The serine at the heart of this site is the one that carries the phosphopantetheine arm in a working acyl carrier protein, and the binder here, a nanobody, is posed right over it. The target is the acyl carrier protein from Pseudonocardiaceae, possibly one domain of a longer chain. Nothing below has been measured: the structures and the binding outcomes alike are computed predictions.

Target sequence: MDTDRIRETIIGFLRQVDGVPEHPSTEATFDELGVDSMSTMDLLLLVEKEFGIEIPDDRLPTITTVDRMVDFVASADQEARK
Starting binder sequence: QVQLVESGGGLVQAGGSLRLSCAASGFTLGVWRMEWYRQAPGKEREGVATLLSRGHGTRYADSVKGRFTISRDNAKNTVYLQMNSLKPEDTAVYYCNVKIFILGRGSEDYWGQGTQVTVSA

Residues are counted straight along each chain, so binder numbers do not follow an antibody scheme. The serine is target S37. Around it lie greasy residues (M41, L44, L60, I63, M69) and a ring of acids (D31, E48, E54, D57). In the starting model, binder R54 in CDR2 reaches the acids E48 and D57, binder S53 hydrogen-bonds to D57, and the CDR3 loop lays F101, I102 and L103 over the greasy part. Each candidate below is a swap made on the best design so far.

The first candidate is G104->H, in CDR3. Binder G104 pairs backbone to backbone with target L60 and I63. The interface with the target after G104->H is modelled as far less stable, and the best design so far stays as it was. The model settles on no reliable placement for H104, so there are no new contacts to read. A likely reason is size: glycine has no side chain to accommodate where the two backbones meet, and histidine brings a ring.

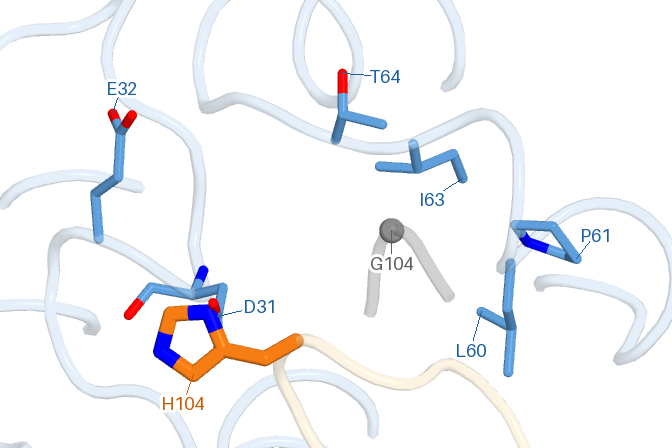
G104->H laid onto the earlier design's pose, near target L60, P61 and I63, with the old side chain gray, the new one orange and the target's residues blue. Dashes in these pictures mark polar contacts in a single prediction; the text follows the consensus of the predictions, so the two can differ.

Next comes G106->P, two positions along the same loop. Binder G106 makes only slight contact with target P61. G106->P, compared with the best design so far, is predicted to enhance affinity for the target, and it is carried forward. P106 touches P61 as lightly as glycine did, so the contacts do not explain the gain. Proline is stiffer than glycine, and a loop held closer to its bound shape is one possible reason.

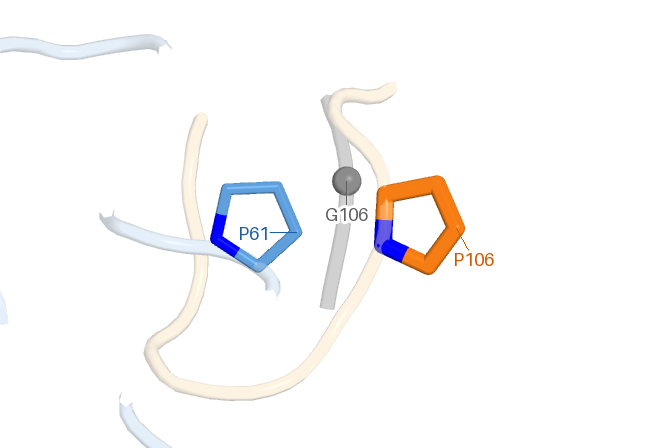
G106->P beside target P61.

The next candidate is S53->D, in CDR2, where binder S53 hydrogen-bonds to target D57. Should S53->D be adopted, the target is expected to be held far more weakly, so serine stays. The variant has no dependable pose. The swap sets a larger, negatively charged side chain beside an acid, and repulsion probably contributes.

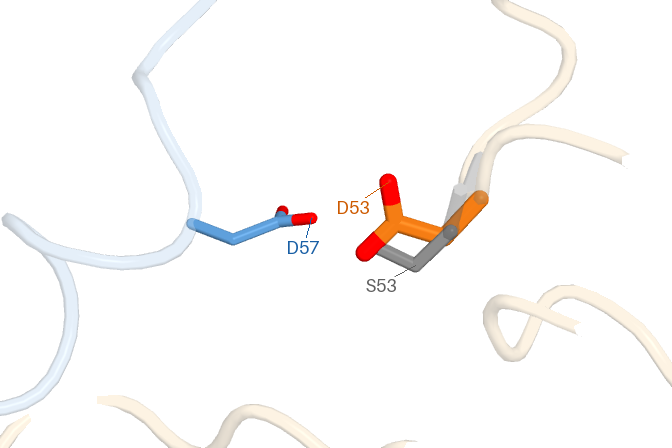
S53->D facing target D57.

F101->I returns to CDR3. Binder F101 lies against target D57 and L60. The computed effect of F101->I on binding is strongly negative, and phenylalanine is kept. I101 still reaches D57 and L60 and even adds P61, but binder W32 loses S37 and the backbone of binder L103 loses its hydrogen bond to T40. Isoleucine has no aromatic ring, and the smaller, differently shaped side chain may support the loop less well.

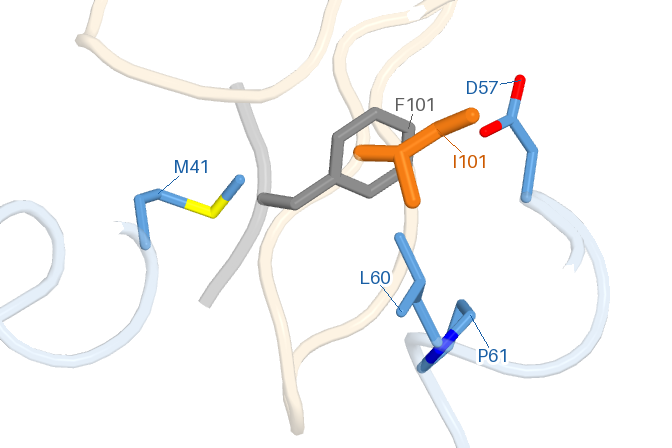
F101->I near target M41, D57, L60 and P61.

R54->D changes the busiest side chain in CDR2. Binder R54 forms salt bridges with target E48 and D57, hydrogen-bonds to the backbone of I55, and lies along M41, L44 and L45. The interface with the target after R54->D is predicted to be far less stable, and the swap is dropped. No trustworthy placement emerges for D54. The simplest reading is charge: an acid replaces the base that answered two acids.

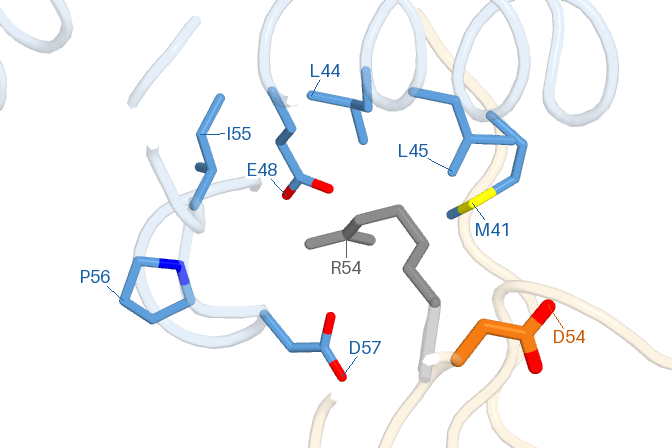
R54->D laid onto the earlier design's pose, near target E48, I55 and D57.

S53->Q goes back to the serine that hydrogen-bonds to target D57, this time with a neutral side chain. S53->Q, compared with the best design so far, is predicted to reduce affinity for the target greatly, and S53 remains. Again the pose is too uncertain to read. Glutamine carries no charge, so repulsion cannot account for both swaps here. Both side chains are larger than serine's, which suggests that space is tight.

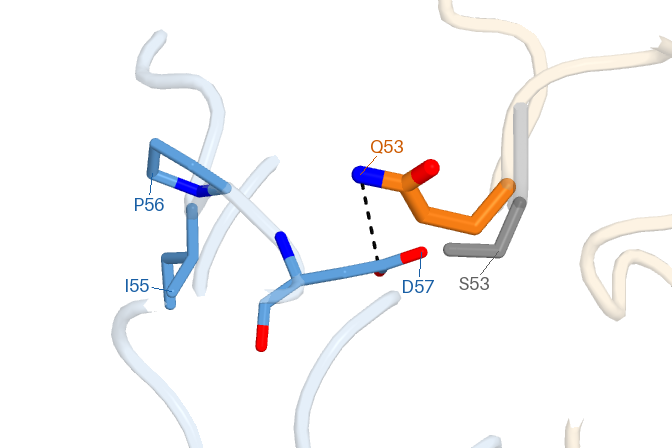
S53->Q near target I55, P56 and D57.

I102->D puts an acid into the CDR3 tip, where binder I102 rests on target S37. Should I102->D be adopted, the model expects the target to be held about equally tightly, so there is no case for carrying it forward. D102 hydrogen-bonds to T40. Binder L103 gains L43 and L44 but loses its backbone bond to T40, and binder R105 gains a hydrogen bond to the backbone of V35. Binder W32 lets go of S37, and R54 of M41. These gains and losses plausibly cancel.

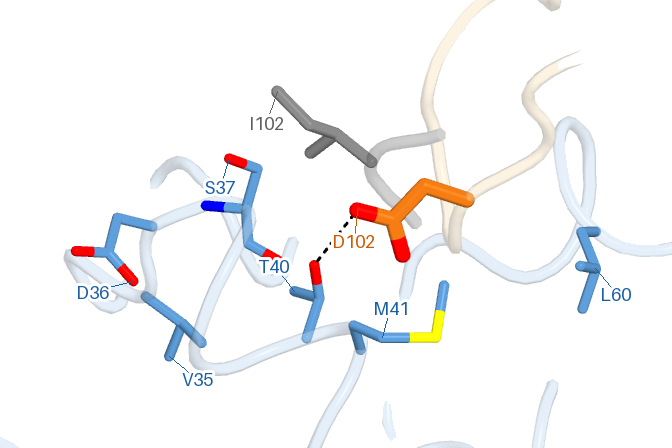
I102->D near target S37, T40 and M41.

I100->L sits at the start of the same stretch, where binder I100 only grazes target S37. The predicted effect of I100->L on binding is negative, and isoleucine stays. L100 has no lasting contact with the target, and the backbone of L103 loses its hydrogen bond to T40. With so little direct contact at stake, the harm may come from a small shift in the loop.

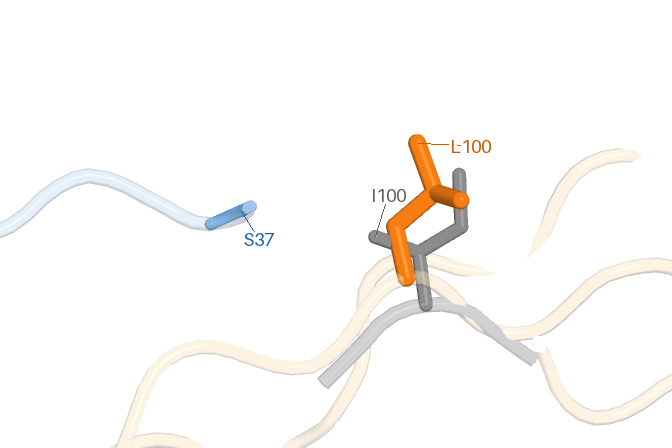
I100->L near target S37.

R54->L tests the CDR2 arginine again, with its salt bridges to target E48 and D57, its bond to the backbone of I55 and its greasy neighbors. The interface with the target after R54->L is computed to be far less stable, and the arginine is retained. There is no firm pose for L54. Leucine could in principle suit M41 and L44, but it has no charge to offer the acids, which is probably what costs it.

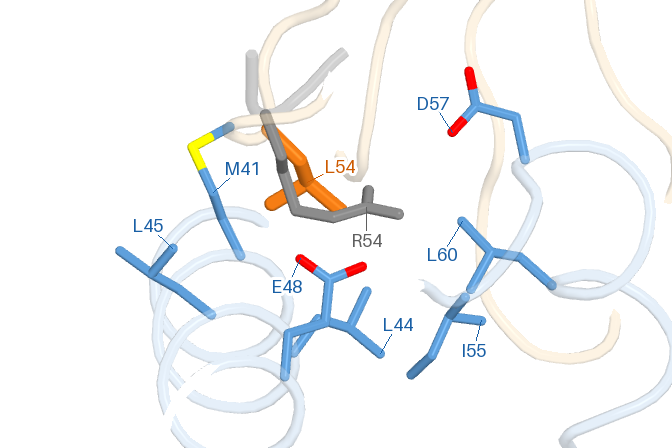
R54->L near target M41, L44, E48 and D57.

R105->L removes a charge from CDR3, where binder R105 forms a salt bridge with target D31. R105->L, compared with the best design so far, is predicted to preserve affinity for the target, and the design is left unchanged. L105 still lies against D31, without the salt bridge. In this model, that one charge pair seems to be worth little more than the contact replacing it.

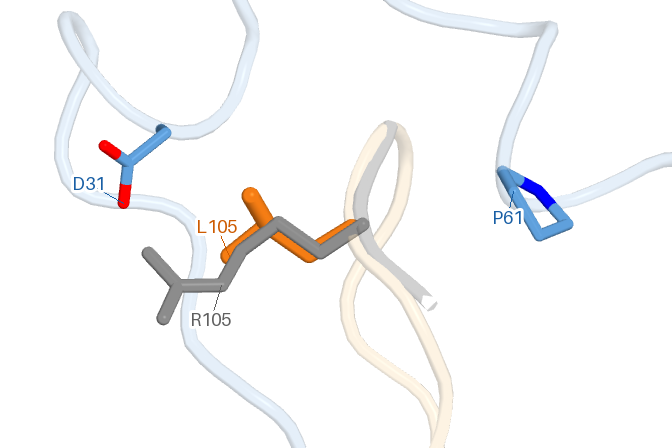
R105->L near target D31 and P61.

L103->I touches the greasiest contact in the interface. Binder L103 sits among target F30, T40, I63 and M69, and its backbone hydrogen-bonds to T40. Should L103->I be adopted, the target is expected to be held more weakly, so leucine stays. I103 keeps F30, T40 and I63 but loses M69 and the backbone bond, while binder W32 loses S37. Isoleucine is as greasy as leucine, so its different shape is the likelier cause.

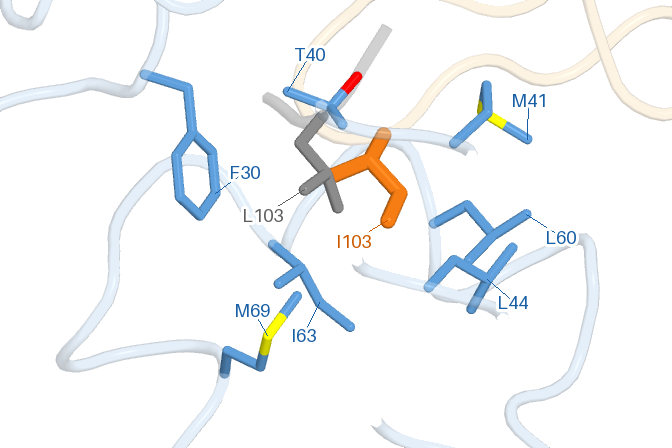
L103->I among target F30, T40, I63 and M69.

R54->H gives the same CDR2 position a shorter, ringed side chain in place of the arginine that bridges target E48 and D57. The effect of R54->H on binding is predicted to be strongly negative, and it goes no further. H54 keeps M41 and the bond to the backbone of I55, but both salt bridges are gone. Binder V31 and L103 gain L60, while W32 loses S37 and M41, and S53 loses D57. Histidine is shorter and mostly uncharged at neutral pH, which fits the loss of both acids.

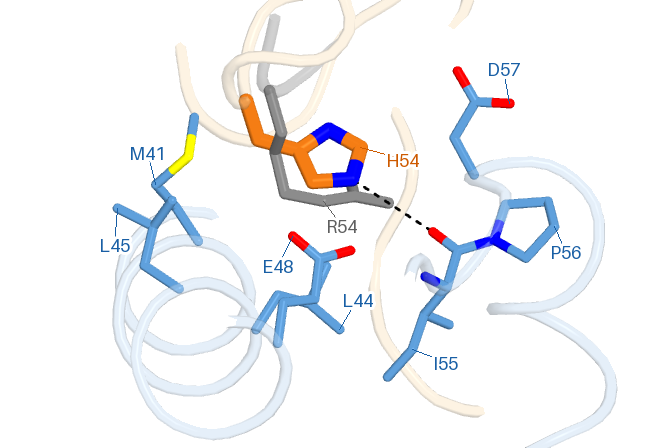
R54->H near target M41, E48, I55 and D57.

L29->G moves to CDR1, where binder L29 has no lasting contact with the target. The interface with the target after L29->G is modelled as more stable, and the swap is carried forward alongside P106. G29 lightly touches M38. Binder V31 gains L60, binder R54 gains E54, and binder H56 gains a hydrogen bond to E54. Against that, W32 loses S37 and M41, and R33 loses its salt bridge with D57. Removing a bulky side chain that did no work may let CDR1 settle differently, though the mixed contacts do not prove it.

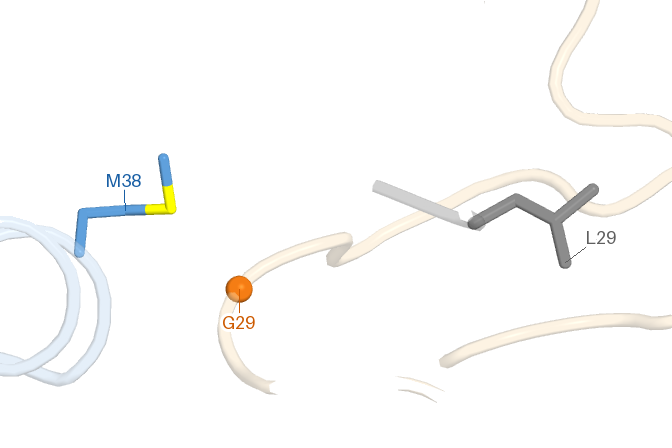
L29->G near target M38, with the old binder laid onto the new pose.

F101->L revisits the CDR3 phenylalanine, which now lies against target D57 and D58. F101->L, compared with the best design so far, is predicted to reduce affinity for the target greatly, and F101 stays. L101 touches D57 and L60. Binder R33 regains its salt bridge with D57, the backbone of S53 bonds to D57, and R54 gains L44. V31 loses L60, and R54 and H56 lose contacts with E54. As with isoleucine, the aromatic ring is missing, and that is the plainest shared explanation.

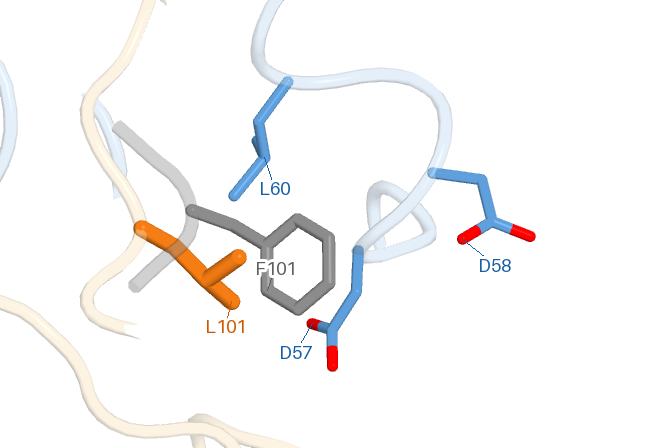
F101->L near target D57, D58 and L60.

G30->D places an acid in CDR1, where binder G30 lightly touches target M41. Should G30->D be adopted, the target is predicted to be held far more weakly, so glycine is kept. D30 has no lasting contact. V31 gains D57 and R105 gains S37, but S53 loses its bond to D57, and H56 loses E54 altogether. Adding negative charge near an acidic surface is a plausible cause.

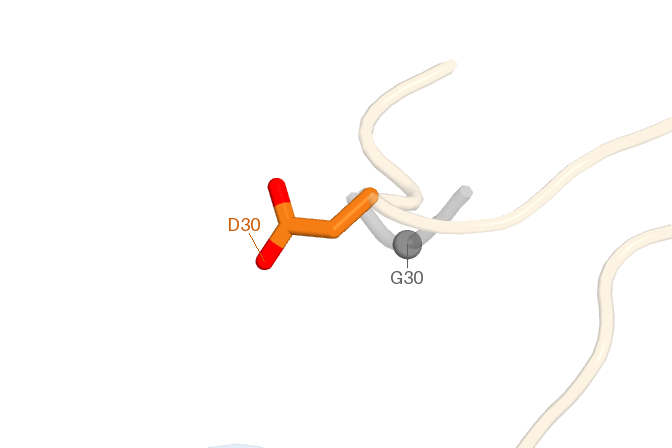
G30->D with the old binder laid onto the new pose, where no target residue lies close enough to be drawn.

I102->L tries a greasy replacement at the CDR3 tip, where binder I102 now makes light contact with target S37, T40, L60 and P61. The computed effect of I102->L on binding is negative, and isoleucine remains. L102 keeps all of these but T40. R33 gains its salt bridge with D57, and R105 loses D36. Changes this small do not explain the result.

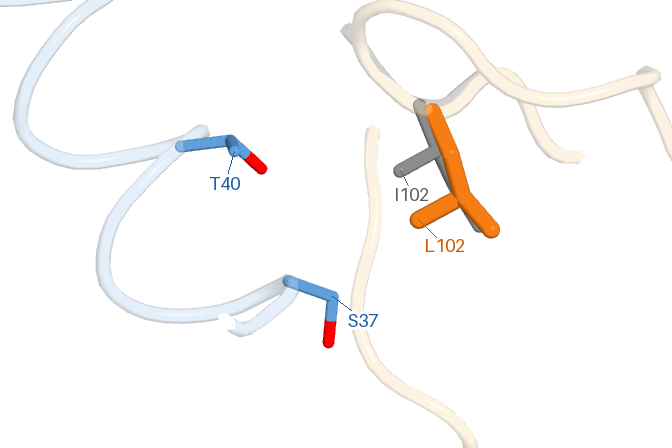
I102->L near target S37 and T40.

R105->K keeps the charge in CDR3 but changes its carrier. Binder R105 now forms a salt bridge with target D31, hydrogen-bonds to the backbone of V35 and lies against D36. The interface with the target after R105->K is predicted to be far less stable, and arginine stays. K105 holds D31 but loses V35 and D36, and F101 loses D58. Lysine has fewer groups for hydrogen bonding than arginine, which may be why it cannot do both jobs.

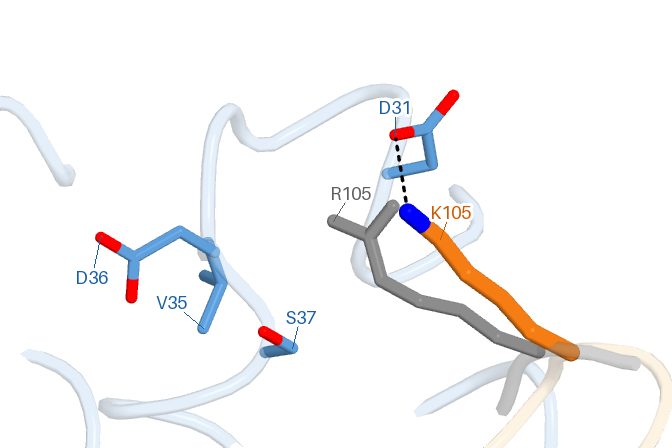
R105->K near target D31, V35 and D36.

The best design overall is therefore the start with G106->P and L29->G, predicted to bind far better than the start, through an interface modelled with moderate confidence.

Final binder sequence: QVQLVESGGGLVQAGGSLRLSCAASGFTGGVWRMEWYRQAPGKEREGVATLLSRGHGTRYADSVKGRFTISRDNAKNTVYLQMNSLKPEDTAVYYCNVKIFILGRPSEDYWGQGTQVTVSA

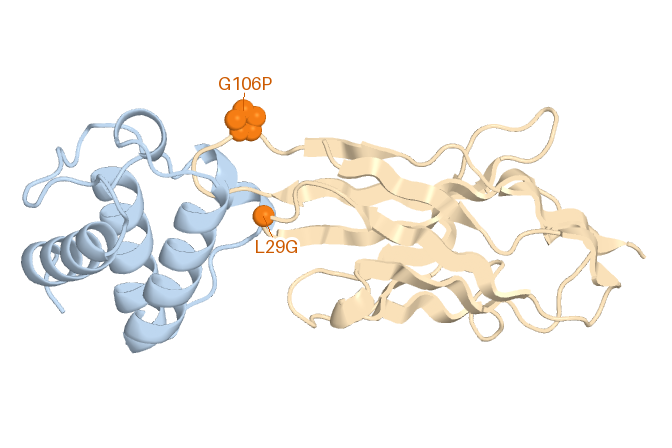
The whole final complex, with the target pale blue, the binder pale orange and the side chains that differ from the start shown as orange spheres.

For the next binder against this target, the predictions favor building around the acids and the greasy groove together. Position 54 wants arginine, long and positively charged, to reach E48 and D57; an acid, a leucine and a histidine all fare far worse. Position 53 wants something small and polar beside D57, and both larger side chains tried there are heavily penalized. Position 101 wants an aromatic ring, since neither isoleucine nor leucine substitutes for it. Position 103 wants leucine, set among F30, T40, L43, L44, I63 and M69. Position 104 favors glycine, where backbone meets backbone at L60 and I63, though only histidine has been tried against it.

Other positions call for more caution. At 105, leucine matches arginine in the earlier design, while lysine does badly in the later one, where arginine has more contacts; arginine is the safer choice, but its worth seems to depend on its surroundings. At 102, an acid is tolerated in the earlier design and leucine is disfavored in the later one, so greasiness alone is no guide. Isoleucine is preferred to leucine at 100. Proline at 106 and glycine at 29 help without strong contacts of their own, which suggests that loop shape matters too. The predictions advise against an acid at 30, 53 or 54, and against bulk where the binder's backbone or a small side chain meets the target closely.